# Fitting a minibinder to an EthD domain-containing protein

A tryptophan, with its broad double ring, sits on a helix of our target, an EthD domain-containing protein. The site around it mixes aromatic rings with glutamines and acidic side chains, and a helical minibinder of 93 residues lies across it.

Target sequence: MSTEPYIRVSVCFKKNPDLTNDQFNDYWANNHGPLCTKWMKKYGLLRYVQMHVDRREVQNLSDTIGWRVADFDGIADFHVRKMQDFFDAFADEYYQQTLWVDEEKFVDHNTTIMTIGYDYTVIENDEVVKEHVRDFKLPQHMDLKEGTI

Starting binder: DDDDDDDDDDRRRRRERALARFQFRLFLYMADHGGSPEQLMRFLERVMRGASEQFLRFFAEAMRDFLRTNPDANPTLREVLREALRMIRERLQ

All structures here are model-generated, and their binding effects are predicted rather than measured. Each candidate is made from the parent sequence, the best design so far, and its substitutions carry forward only if predicted binding improves.

## The first helix and the aromatic patch

The first candidate combines Q23Y and G50N. Binder Gln23, on the first helix, hydrogen-bonds to target Gln96 and the Phe90 backbone, while the binder's loop residue Gly50 makes a backbone hydrogen bond to target Gln97. Predicted binding strength seems higher than for the parent sequence, so both stay.

Tyr23 keeps the bond to the target backbone and rests against Phe90 and Gln96, while Asn50 hydrogen-bonds to target Glu93. Either the added aromatic packing or the new polar partner could explain the gain.

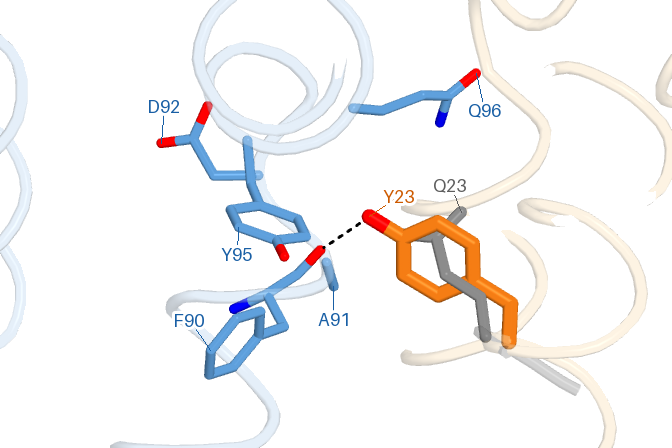
Q23Y near target Phe90 and Gln96, with the old side chain gray, the new one orange and target residues blue. Only one of the repeated predictions is pictured each time, with dashes for its possible hydrogen bonds; the text goes by what most predictions agree on, which may be fewer bonds.

Next come L19F and F22I. Binder Leu19 lies against target Gln96 and Trp100, and binder Phe22 against Phe90 and Trp100. Per the model, the pair probably lowers affinity sharply. The binder cannot be placed reliably, so its contacts are unknown. A ring at 19 may crowd the tryptophan, or a branched isoleucine at 22 may cover the patch poorly.

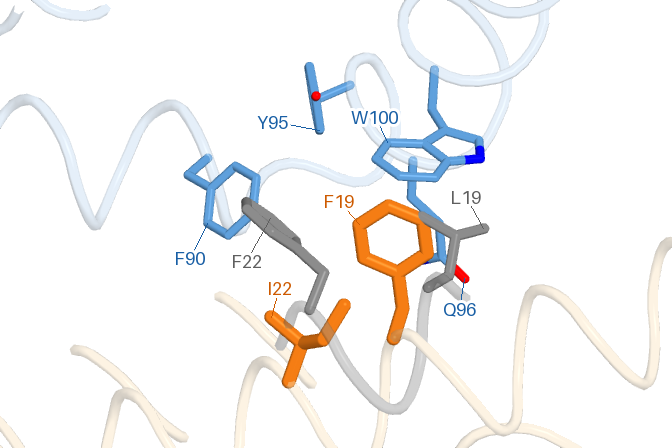
L19F and F22I with target Phe90, Tyr95, Gln96 and Trp100.

R15H and L19N alter two binder residues that touch target Trp100. Arg15 also meets target Val101 and forms a salt bridge with Glu104. Predicted binding trails that of the parent sequence by a wide margin, and no dependable arrangement emerges. Histidine is shorter than arginine and mostly uncharged, while asparagine is polar, so both charge pairing and nonpolar cover may suffer.

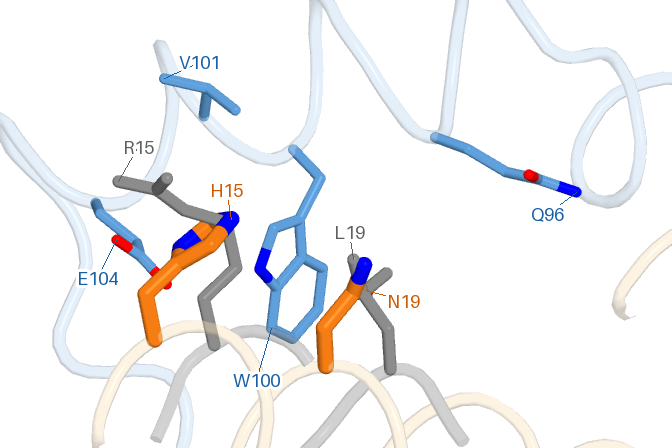
R15H and L19N with target Gln96, Trp100, Val101 and Glu104.

## Around target Phe87 and Ala91

Y29L replaces a tyrosine farther along the binder's first helix, where it leans on target Phe87 and Ile116. The substitution is predicted to improve binding and joins the parent sequence. Leu29 touches the same partners, which suggests that this nonpolar spot suits a compact hydrocarbon better than a ring bearing a hydroxyl. The gain comes even though binder Arg46 loses its salt bridge to target Asp88.

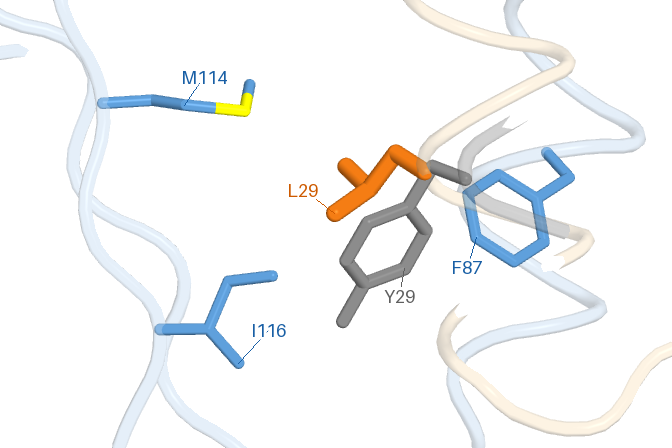
Y29L beside target Phe87, Met114 and Ile116.

L29A trims that leucine, while F43Y adds a hydroxyl to a second-helix ring touching target Ala91. For this binder, the pair is expected to hinder binding. Ala29 still reaches target Phe87 but loses Ile116, whereas the new tyrosine keeps Ala91. Lost packing at 29 is a plausible cause, though the hydroxyl may contribute.

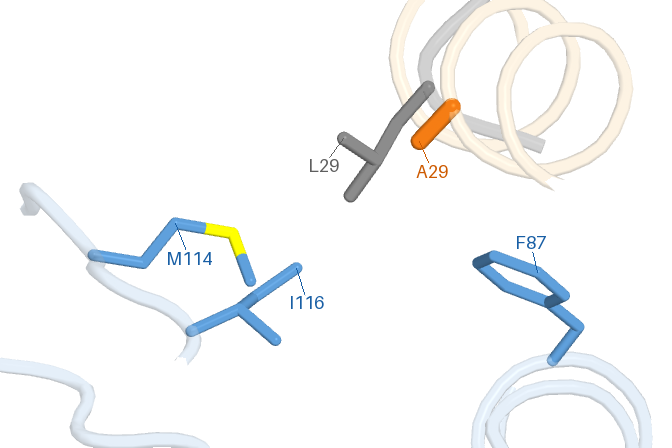
L29A beside target Phe87, Met114 and Ile116.

## The fourth helix and the polar contacts

L81M changes a leucine in the binder's fourth helix that has no lasting contact with the target. The computed strength of binding persists at about the same level, and the parent sequence stands. Met81 also stays off the interface, which probably explains the result, although the bridge from binder Arg46 to target Asp88 returns.

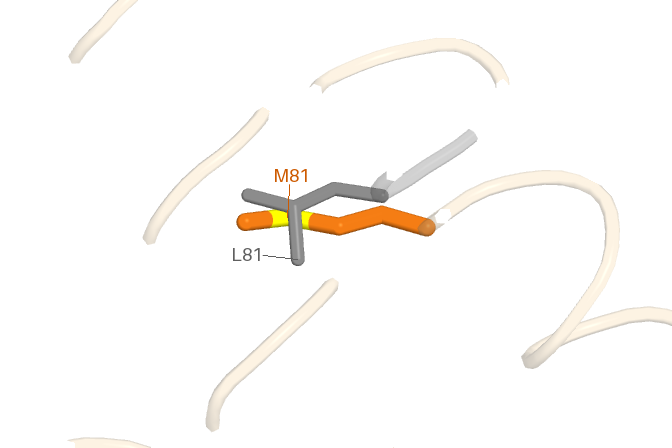
L81M, with no target residue near enough to draw.

Another candidate pairs R15K with F43M. Binder Arg15 touches target Val101 and bridges to Glu104, while binder Phe43 sits on Ala91. Modelled binding strength seems lower than for the parent sequence. Lys15 preserves the salt bridge but loses Val101, and Met43 only grazes Ala91. Keeping the charge is apparently not enough when packing thins at both positions.

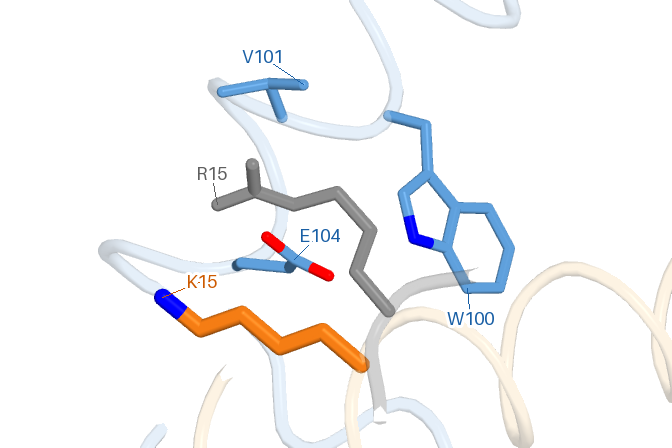
R15K with target Trp100, Val101 and Glu104.

R21H and Y23R both fall in the binder's first helix. Arg21 has no regular target partner at this stage, while Tyr23 lies against target Phe90 and Gln96. Per the model, the pair probably lowers affinity greatly. The complex is too uncertain to reveal contacts, but trading a well-seated ring for a flexible, charged chain is a reasonable suspect.

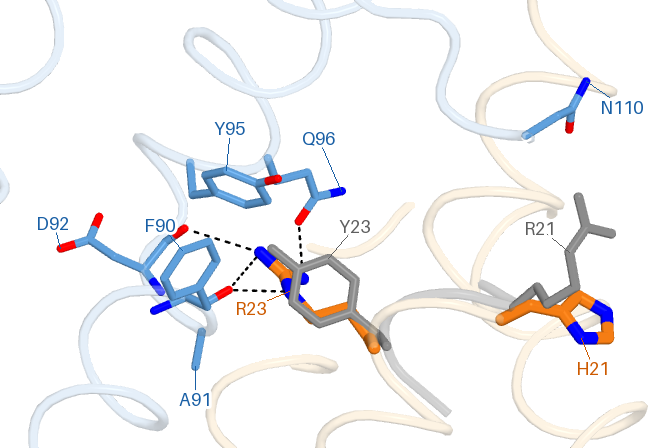
Y23R and R21H with target residues including Phe90, Gln96 and Asn110.

## The edge near target Met83

D1S changes the binder's first residue, which has no steady partner, and H33Y replaces a first-helix histidine touching target Met83 and Phe87. Predicted binding surpasses that of the parent sequence, and both substitutions are kept. Tyr33 retains Met83, gives up Phe87 and hydrogen-bonds to target Tyr118. Ser1 finds no partner, so position 33 is the likelier contributor, though neither is tested alone.

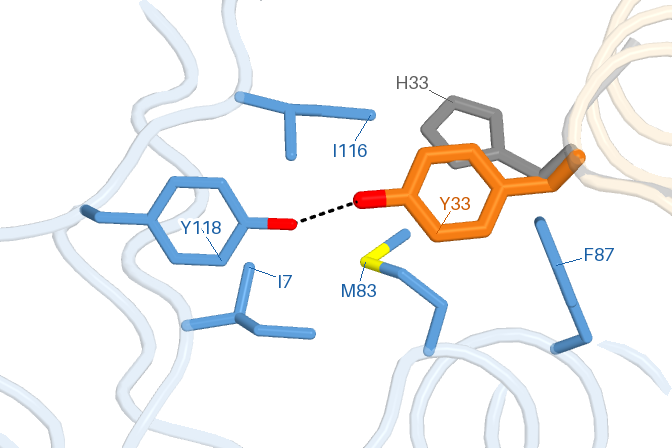
H33Y among target residues including Met83, Phe87 and Tyr118.

G35S and R42N alter a binder loop and the second helix, at positions without stable target contacts. Together they have essentially no effect on predicted binding, and neither is kept. Ser35 brushes target Gln84, Asn42 remains unengaged, and binder Arg46 bridges to target Asp88. These additions may be too exposed to water to matter much.

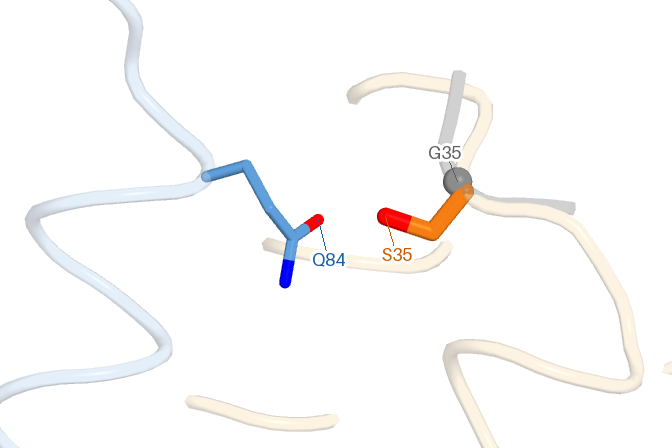
G35S beside target Gln84.

## Across the two binding helices

L19F appears with F43N, changing the binder's leucine on target Gln96 and Trp100 and its phenylalanine on Ala91. For this binder, the combination is predicted to hinder binding severely.

The binder shifts position. Phe19 meets target Tyr95 as well as the old partners, and Asn43 touches target Phe87 and hydrogen-bonds to Gln84. Meanwhile, binder Tyr23 loses its bond to the target backbone, and binder Phe22 leaves Tyr95. The new contacts seem to come at the expense of the overall fit.

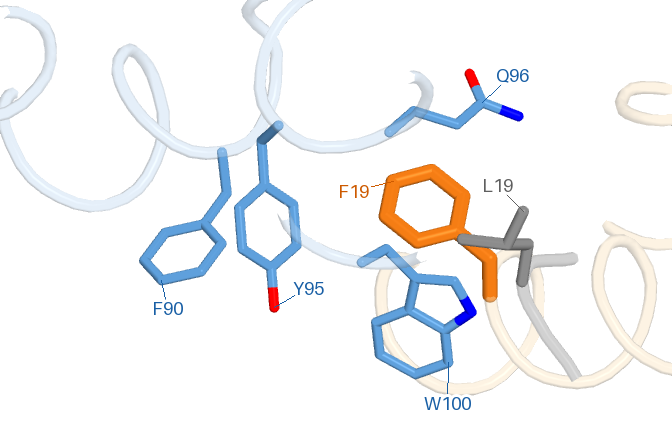
L19F with target Phe90, Tyr95, Gln96 and Trp100.

R46Y replaces an arginine on the binder's second helix. On the target, it hydrogen-bonds to Tyr43 and the Asp88 backbone, touches Ala91 and forms a salt bridge with Asp92. For this variant, the predicted strength of binding shrinks. Tyr46 rests on Ala91 and Asp92 but makes none of those polar links, suggesting that this acidic corner prefers arginine's positive charge and hydrogen-bond donors.

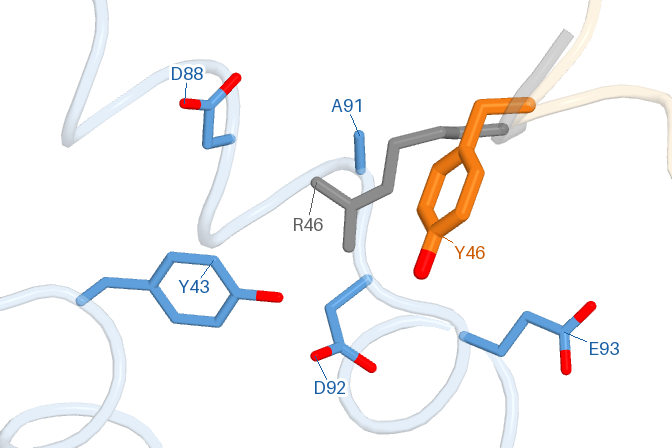
R46Y with target Tyr43, Asp88, Ala91, Asp92 and Glu93.

L19W and L29Y enlarge two binder leucines, one on target Gln96 and Trp100, the other on Phe87 and Ile116. Computed binding strength seems far lower than for the parent sequence. Both rings keep those partners, and binder Phe22 loses target Tyr95, so contacts alone hardly explain so large a drop. L29Y reverses an earlier gain, and a bulky Trp19 may also disturb neighboring Phe22.

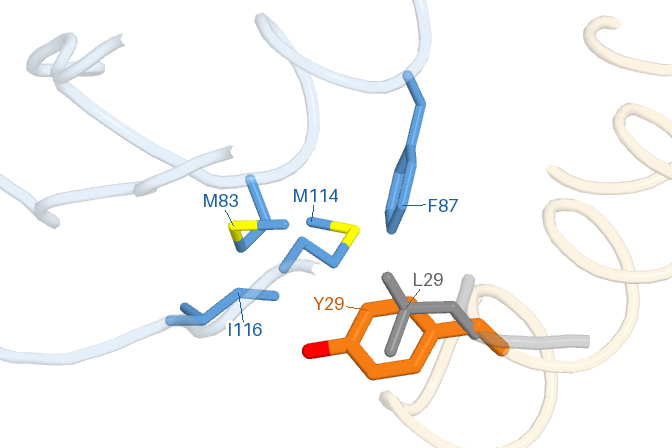
L29Y with target Met83, Phe87, Met114 and Ile116.

## The flanks of the site

A18G removes a binder methyl group touching target Trp100, and Y33L replaces the tyrosine that meets target Met83 and Tyr118. Per the model, the pair probably boosts affinity, and both enter the parent sequence. Gly18 only skims Trp100, while Leu33 gives up the hydrogen bond and nestles among target Met83, Phe87 and Leu144. Broader nonpolar packing may outweigh the lost bond, though glycine's share is unknown.

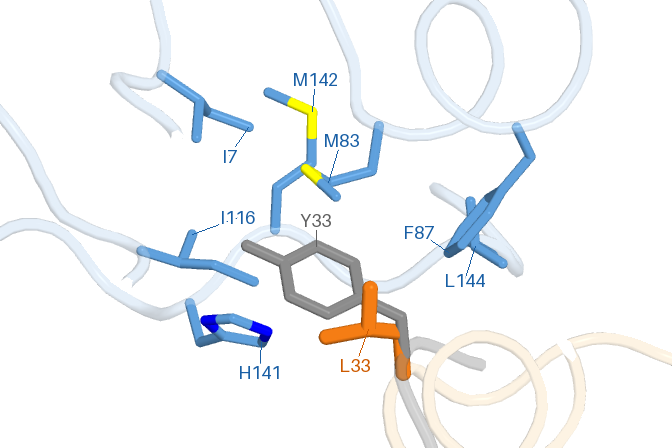
Y33L among target residues including Met83, Phe87 and Leu144.

R15G and V47A shorten binder Arg15, which engages target Val101 and Glu104, and binder Val47, which touches Ala91 from the second helix. Expected binding trails that of the parent sequence. Gly15 cannot form the salt bridge, Ala47 exchanges its packing for a backbone hydrogen bond to target Gln96, and binder Arg46 loses its hydrogen bonds to target Tyr43 and Asp88. Any of these losses could contribute.

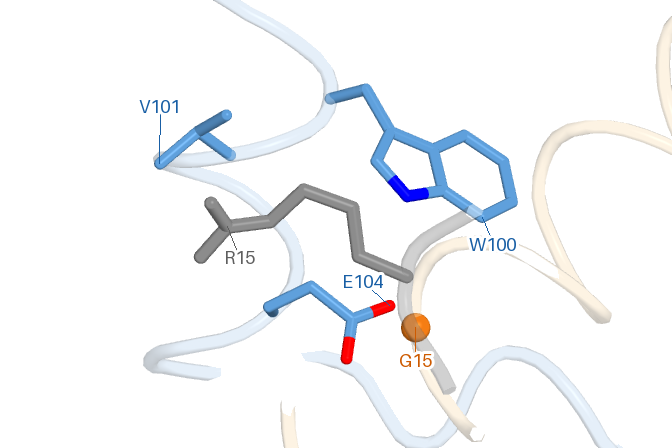
R15G with target Trp100, Val101 and Glu104.

## The whole interface

The best design carries D1S, A18G, Q23Y, Y29L, H33L and G50N relative to the start. It is predicted to bind far better than the starting binder, with a confidently modelled interface.

Final binder: SDDDDDDDDDRRRRRERGLARFYFRLFLLMADLGGSPEQLMRFLERVMRNASEQFLRFFAEAMRDFLRTNPDANPTLREVLREALRMIRERLQ

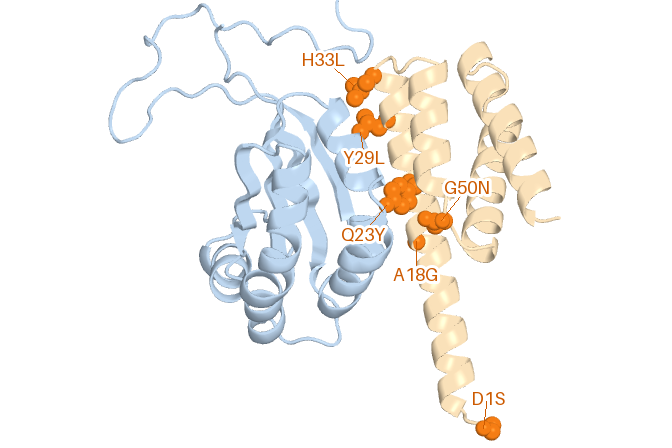
The final complex, with the target pale blue, the binder pale orange and side chains that differ from the start as orange spheres.

The predictions favor a nonpolar stripe along the binder's first helix. Aromatic Phe22 and Tyr23 cover target Phe90, with the tyrosine also bonding to its backbone. Binder Leu19 meets target Trp100, binder Leu26 and Met30 continue the stripe, and leucines at 29 and 33 fit around target Phe87.

Around that stripe, they favor binder Arg15 facing target Glu104, Arg46 facing target Asp88 and Asp92, and Asn50 facing target Glu93. Nonpolar Phe43 and Val47 on the binder cover target Ala91.

They argue against tyrosine at binder positions 29 and 46. On the less certain evidence of paired substitutions, they also discourage aromatic or polar replacements for Leu19, alanine at 29, shortening Arg15 or Val47, and replacing the rings at 22, 23 and 43. Overall, the predictions favor nonpolar side chains sized to each spot, flanked by arginines that reach the target's acidic residues.